The target is a TIGR04076 family protein from a Candidatus Bathyarchaeota archaeon. Its site is a patch of strands and adjoining loops, offering several positive side chains, an aspartate and a small nonpolar surface.

Target sequence: MSSKEKYRLVITVKEIRGRCPVYKVGDKITIESPKIIINRTDNLCIHALGAMLSILVPLSHGTSFKQLGLAKKETEKGYIQCLDPGKPYTNGGTVFFEIKREKSLRQTT

We begin with this 84-residue minibinder: NPGSPAARRERRAVFQRMRALIDRINEVNDPSLEPLKDRLQELLRRHLDVMDSDDPADVAEAARVEAEFEPLEAEIERRIAALQ

The predicted pose of the binder on its target:
């Protein structure tokens, strides 16, 4: 992996089981590491961010989704949940995110 | 034309109606609605995957989801009305 190669991550709320006060299905979070791209992000739950912190930079630099445990096979997308396990353990809900990798629009050759 | 900007706007409008119905179910907060909410969440996920695509197979899938949504919406509305 080249030190100049970076990817944009587009994180999409794919499913919500129970309730989430922050997200609706289809909401997005956009990462161009080390930045969260605010004008391409609907909302950012701090608990969901906490769940993703360890994988955002590696994914932005091309680390395999499968190697991180986020996909079944080698692919350019993967899945992660928020920290809330939902009922019966909490009164909230569980958000499931799909993460897709895109080439950065600001990449130079 | 199923790939026109107008057709895409209409698919997005249906998506927003499905999202809004989820919100109404959550506001009512009644366990009897949970099976219907599960079915609506599945339709939302399927629609999200295809609603912005012009590929004929995806347009056909969006149409199938929307057709499944219509009777489900009516059932959810009836149940919400009965609970209030």
């Amino acid at each position: 992996m080249s030190s100049k190669e970076k990817y944009r991550l587009v994180i999409t709320v794919k499913e919500i089981r129970g309730r989430c006060p922050v997200y609706k299905v289809g909401d997005k979070i956009t990462i161009e590491s080390p930045k969260i791209i605010i004008n391409r992000t609907d909302n950012l739950c701090i608990h969901a961010l906490g769940a993703m912190l360890s994988i955002l930079v590696p994914l932005s630099h091309g680390t395999s989704f499968k190697q991180l445990g986020l996909a079944k096979k080698e692919t350019e997308k993967g899945y992660i949940q928020c920290l809330d396990p939902g009922k019966p353990y909490t009164n909230g809900g569980t958000v499931f995110f799909e993460i897709k990798r895109e080439k950065s629009l600001r990449q130079t050759t | 034309n199923p790939g026109s900007p107008a057709a895409r706007r209409e698919r997005r409008a249906v998506f927003q109606r499905m999202r809004a119905l989820i919100d109404r179910i959550n506001e009512v907060n009644d366990p009897s609605l949970e099976p219907l909410k599960d079915r609506l969440q599945e339709l939302l996920r399927r629609h999200l995957d295809v609603m912005d695509s012009d590929d004929p197979a995806d347009v056909a899938e969006a149409a199938r989801v929307e057709a499944e949504f219509e009777p489900l919406e009516a059932e959810i509305e009836r149940r919400i009305a009965a609970l209030q």

All structures and outcomes here are a model's predictions, and none has been verified by measurement.

The binder meets the site with two helices and the loop between them. We compare each mutant with the parent, meaning the best design so far. Take care with R19, since binder and target each have one.

Problem: Binder L48, on helix 2, rests against target G26. Would the L48R mutant bind more weakly than the parent, or more strongly?

Solution: More weakly, the model predicts. It finds no reliable placement for the mutant, so we have no new contacts to read. Glycine leaves the target backbone exposed, and that surface may suit leucine better than a long, charged side chain.

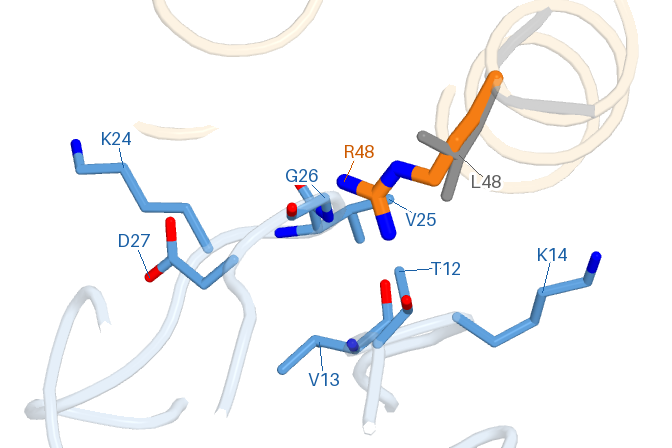
L48R overlaid on the parent's pose near target K14, V25 and G26, with the old side chain gray, the new one orange and target residues blue. Throughout, dashed lines are the polar contacts of just the one model drawn; the text goes by what most predictions agree on, which may be fewer bonds.

Problem: Binder R19, on helix 1, lies against target K24, hydrogen-bonds to the V25 backbone and forms a salt bridge with D27. What does R19N, together with L48W beside target G26, do to the strength of the complex?

Solution: It is predicted to weaken it, leaving the docking uncertain. Asparagine cannot keep the salt bridge and tryptophan may be too bulky, but we cannot divide the blame.

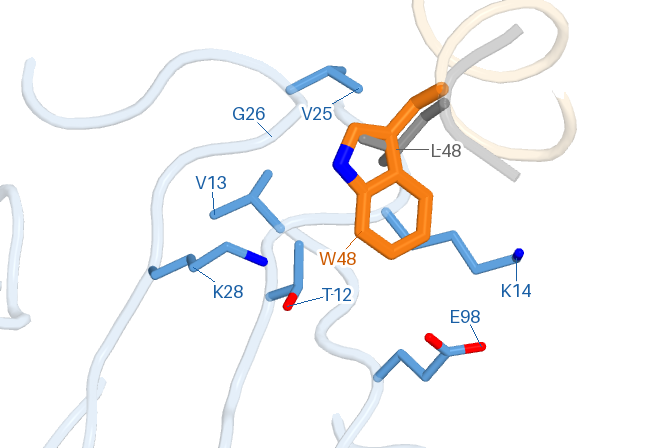
L48W with target K14, V25 and G26.

Problem: Binder L44, on helix 2, makes a nonpolar contact with target V25. Give me a call on L44F: keep, cut, or indifferent?

Solution: Cut; predicted binding worsens, and no dependable pose emerges. Phenylalanine is also hydrophobic, so the trouble may be the size and shape of its ring.

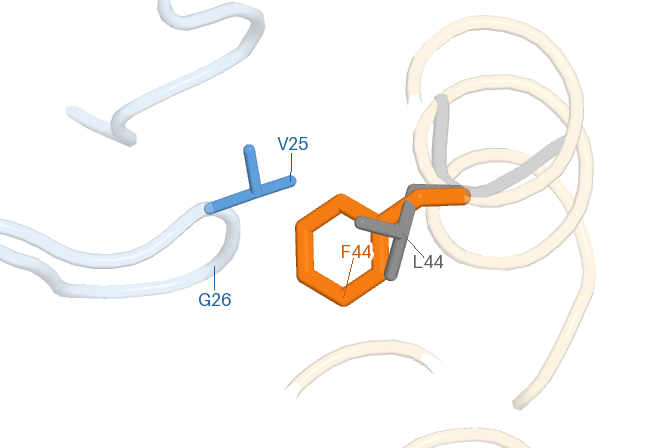
L44F on the parent's pose, beside target V25 and G26.

Problem: Return to binder L48 and its contact with target G26. Does L48K undermine what the parent already does well?

Solution: Yes, in the model it does, and the binder's position becomes unclear. Lysine is slimmer than arginine, but its charge would probably still have to shed water to sit here.

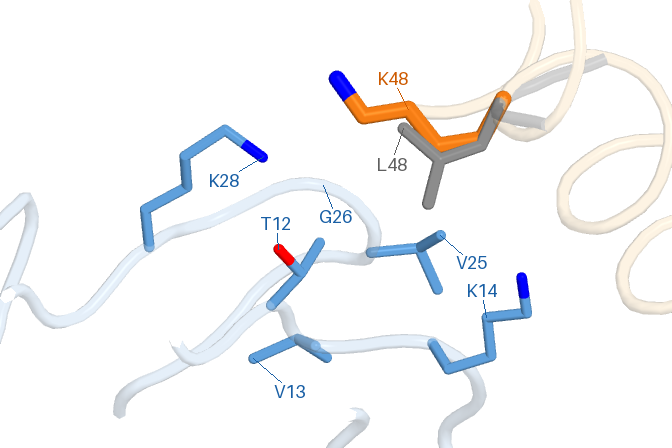
L48K on the parent's pose, near target K14, V25 and G26.

Problem: Binder D23, on helix 1, forms a salt bridge with target K24. Would D23R, combined with L48I at the contact with target G26, bind more weakly or more strongly?

Solution: More weakly, by prediction, with no settled arrangement. Reversing the charge may repel K24, and isoleucine branches differently from leucine. Either change could be responsible.

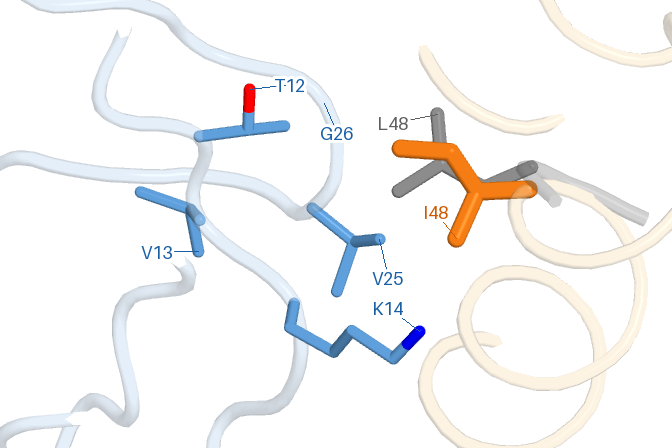
L48I with target K14, V25 and G26.

Problem: Binder L48 touches target G26, with the positive target K14 nearby. What does L48E do to the strength of the complex?

Solution: It weakens the modelled complex, and the new contacts cannot be trusted. Both signs of charge have now lost here, which suggests that leucine's nonpolar character matters.

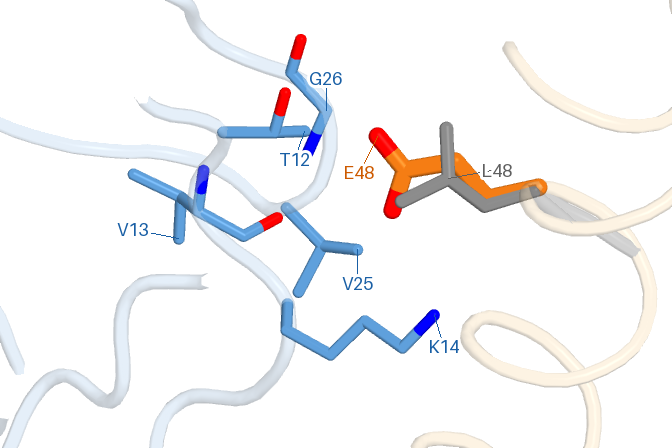
L48E on the parent's pose, near target K14, V25 and G26.

Problem: Binder R45, on helix 2, lies alongside target K14. Your call on R45D: keep, cut, or indifferent?

Solution: Cut; computed binding worsens, and the model cannot place the mutant with certainty. An acid near lysine looks attractive, but aspartate may be too short to replace the surface that arginine presents.

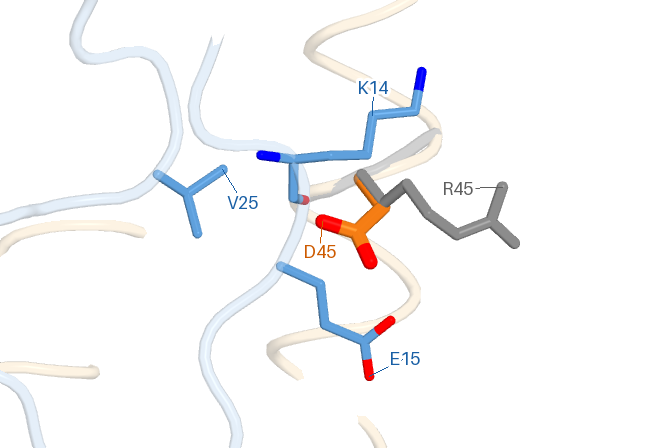
R45D on the parent's pose, near target K14, E15 and V25.

Problem: Binder R19 engages target K24, V25 and D27. Does R19D undermine the parent's hold on them?

Solution: Yes, we expect weaker binding, though there is no credible pose to inspect. Aspartate's side chain cannot donate the hydrogen bond to the V25 backbone, and it probably repels D27.

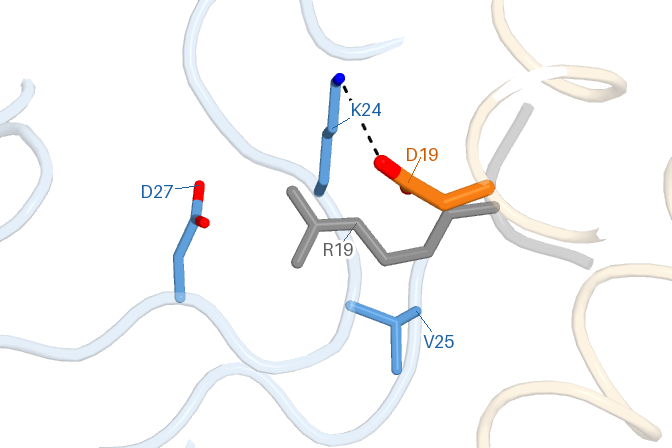
Binder R19D with target K24, V25 and D27.

Problem: Binder D23 pairs with target K24, and binder R45 leans on target K14. Would a mutant with D23G and R45E bind more weakly or more strongly?

Solution: More weakly, says the model, and its docking is unresolved. Glycine gives up a salt bridge and may loosen the helix, while glutamate brings a negative charge near target E15. The two effects cannot be separated.

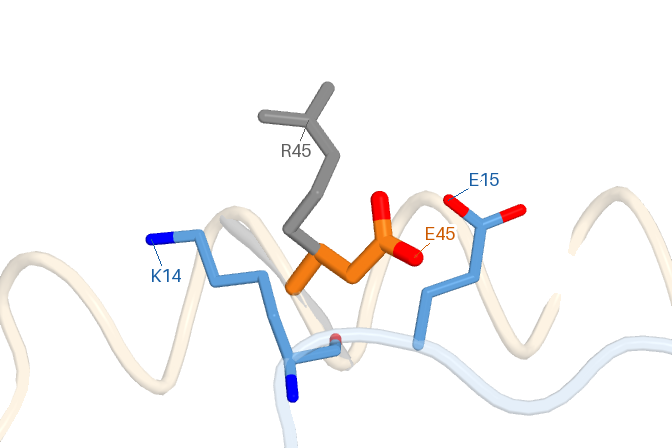
R45E on the parent's pose, beside target K14 and E15.

Problem: Binder Q41, on helix 2, hydrogen-bonds to the backbone of target I16. What does Q41I do to the strength of the complex?

Solution: It lowers the predicted strength, and no clear binding mode appears. Isoleucine is branched and nonpolar, plausibly a poor neighbour for exposed polar backbone.

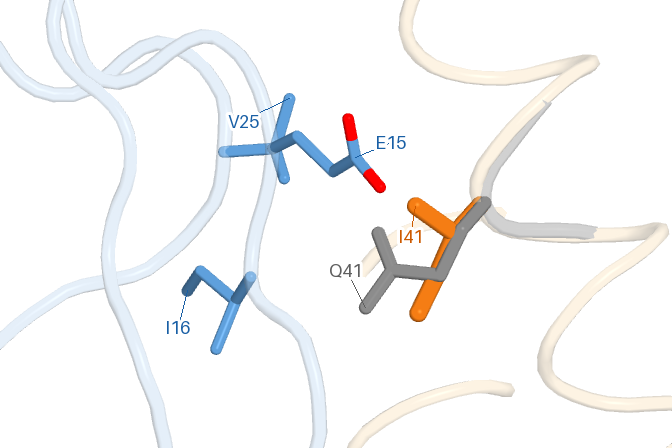
Q41I on the parent's pose, near target E15, I16 and V25.

Problem: Take the same binder Q41, with its bond to the target I16 backbone. Give me a call on Q41N: keep, cut, or indifferent?

Solution: Keep; predicted binding improves greatly, and this mutant replaces the starting design as parent. N41 only grazes target I16 and V25. Elsewhere, binder I22 now meets target K24, and binder E34 forms a salt bridge with target R19. Binder N26 loses its backbone hydrogen bond and packing with that arginine, and binder K37 loses its bond to the target G18 backbone. Perhaps the shorter, still polar side chain lets the helices settle differently, since its own contacts do not explain the gain.

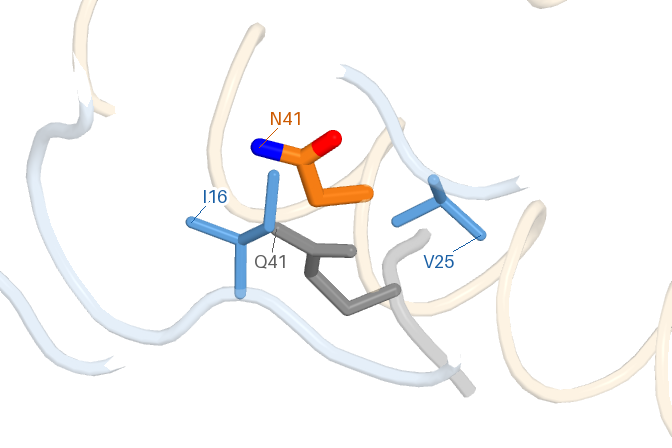
Q41N with target I16 and V25.

Problem: In this parent, the binder's loop residue N29 just brushes target R19, while E34 on helix 2 lies against that arginine and pairs with its charge. Do N29D and E34D undermine what the parent does well?

Solution: No, they are predicted to build on it, and both pass into the new parent. Each aspartate forms a salt bridge with target R19, and binder L48 gains contact with target V25. More negative charge around the arginine may help, though neither change is tested alone.

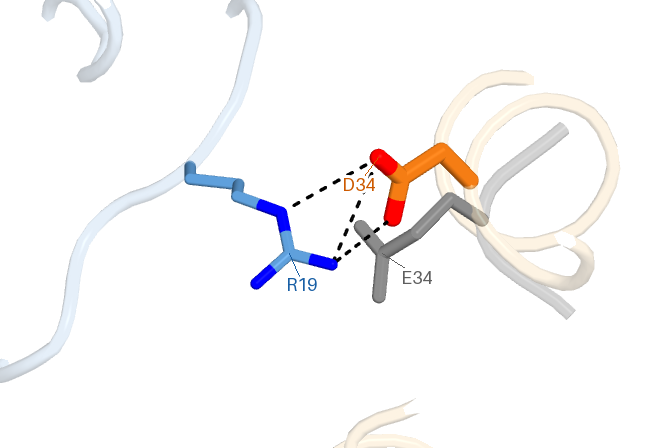
E34D with target R19.

Problem: Binder R19 still bonds to target D27 and the V25 backbone, but lying against target K24 puts like charges close together. Would R19I bind more weakly or more strongly?

Solution: More weakly, in the prediction. Isoleucine keeps the K24 contact but loses the salt bridge and hydrogen bond. Binder F15 leaves target G26, binder L48 reaches it, and binder D38 bonds to the target G18 backbone. Arginine's polar interactions apparently outweigh any repulsion, which also fits the earlier replacements here.

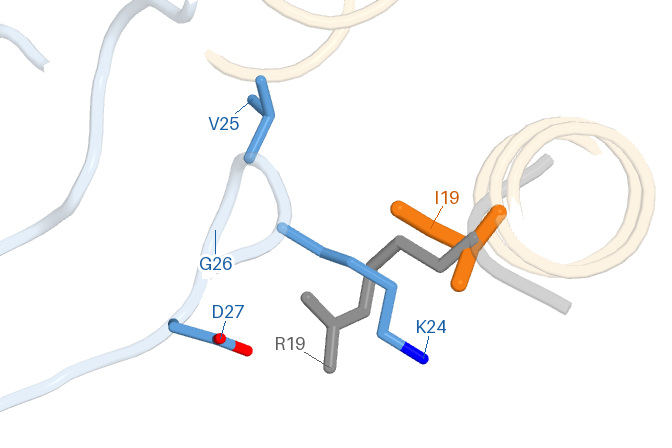
Binder R19I with target K24, V25, G26 and D27.

Problem: Binder D29 forms a salt bridge with target R19, while binder K37, on helix 2, has no lasting target contact. What do D29N and K37L do to the strength of the complex?

Solution: They strengthen it in the model, and this becomes the parent. The restored N29 hardly reaches target R19, but L37 now rests against it. The binder's D30 backbone also hydrogen-bonds to that arginine, D34 adds a salt bridge to target K87, and D38 bonds to the target G18 backbone. Leucine may cover arginine's hydrocarbon stem while removing a positive charge nearby, although we cannot credit it alone.

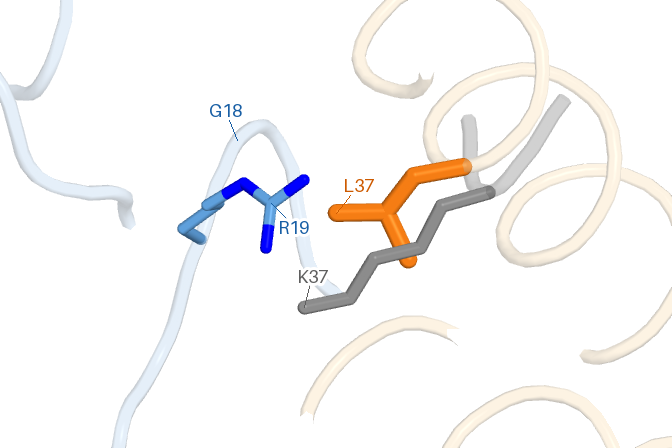
K37L with target G18 and R19.

Problem: Binder A7, early in helix 1, makes no regular contact with the target. Your call on A7G: keep, cut, or indifferent?

Solution: Indifferent; predicted binding is flat, and the parent stays. Glycine makes no contact either, so the position is probably too remote to matter much.

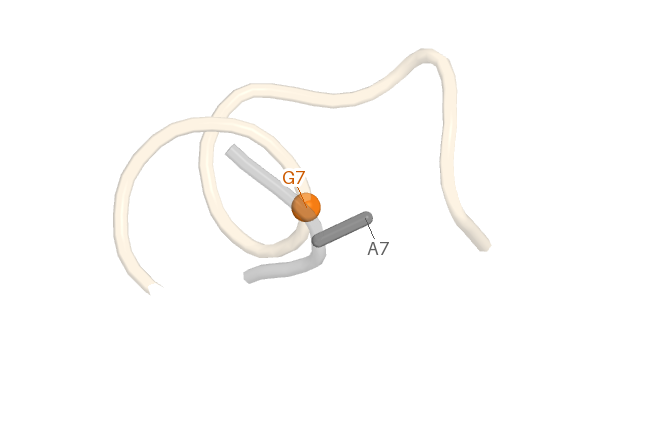
A7G, with no target residue close enough to draw.

Problem: Binder R45 now lies against target E15. Does R45H undermine what the parent does well?

Solution: No, it keeps pace in the model, though it is not carried forward. Histidine touches target K14 and E15 and hydrogen-bonds to the K14 backbone, while binder L48 loses its contact with K14. These shifts may cancel. Unlike the acids tried in the starting design, histidine brings no negative charge toward E15.

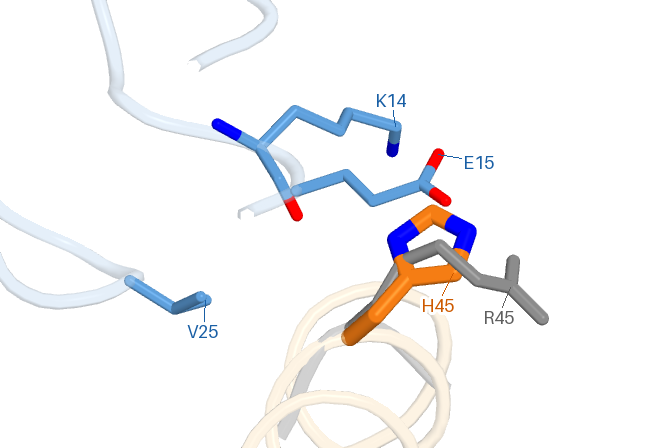
R45H with target K14, E15 and V25.

Problem: Binder F15, on helix 1, covers target V25 and G26, and binder N29 skims target R19. Would a mutant with F15E and N29R bind more weakly or more strongly?

Solution: Far more weakly, the model predicts. The new glutamate finds no stable partner, and R29 only skims target R19. Packing is lost between binder D23 and target K24, and between binder L48 and target K14, although binder N26 gains a hydrogen bond to target R19. Uncovering the nonpolar patch is a plausible cost, but so is putting one arginine near another.

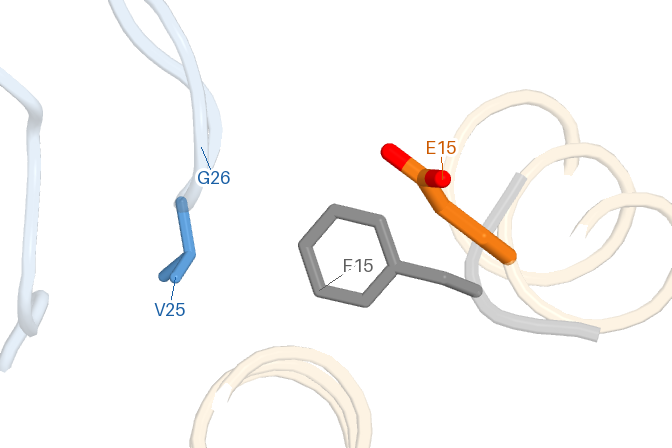
F15E with target V25 and G26.

Problem: Binder N26, on helix 1, lightly touches target R19, and binder D49, on helix 2, forms a salt bridge with target K14. What do N26Q and D49A do to the strength of the complex?

Solution: Nothing notable is predicted, so the parent stays. Q26 hydrogen-bonds to target R19 and the C20 backbone, while A49 loses touch with the target. A gain may offset a loss, or neither may matter much.

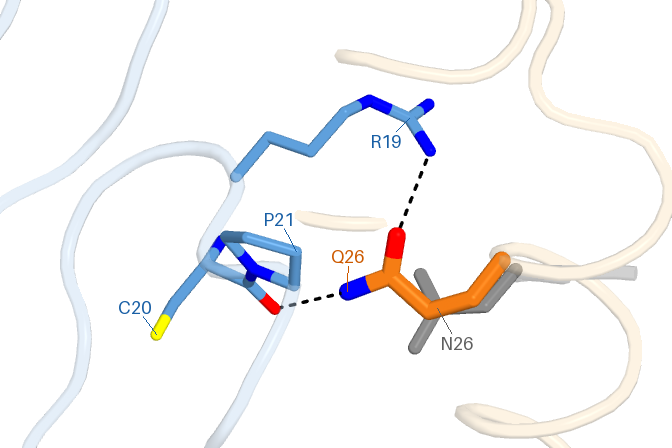
N26Q with target R19, C20 and P21.

The best design overall carries E34D, K37L and Q41N, with position 29 back at asparagine. It is predicted to bind far better than the starting design.

Final sequence: NPGSPAARRERRAVFQRMRALIDRINEVNDPSLDPLLDRLNELLRRHLDVMDSDDPADVAEAARVEAEFEPLEAEIERRIAALQ

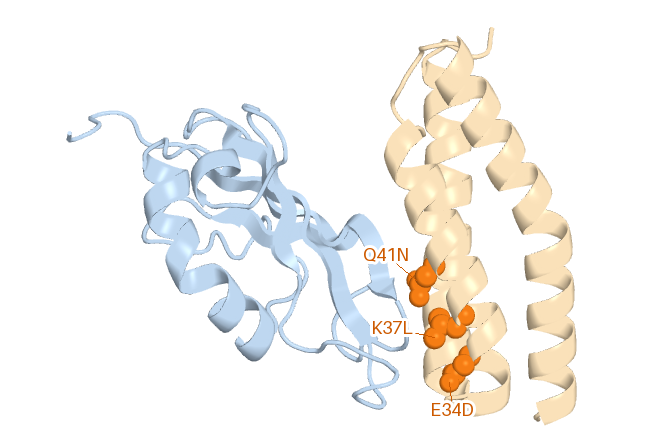
The final complex, with the target pale blue, the binder pale orange and the side chains that differ from the start as orange spheres.

So what does this target want from a binder? The predictions favor nonpolar cover around target V25 and G26, supplied by binder F15, L44 and L48. Beside that patch, they favor arginine at binder position 19 to engage target D27 and the V25 backbone, with binder I22 and D23 against target K24. At binder position 41 they favor the short, polar asparagine, the only change predicted to help on its own. Around target R19, the favored arrangement combines an acid at binder position 34, which also reaches target K87, with leucine at 37.

Binder position 45 accepts arginine or histidine, and salt bridges from positions 29 and 49 can be given up, at least alongside other changes. The predictions argue against a charge at 48, phenylalanine at 44, isoleucine at 41, an acid at 45 and replacing binder R19. They also disfavor replacing binder F15 or D23, though that evidence comes only from paired changes.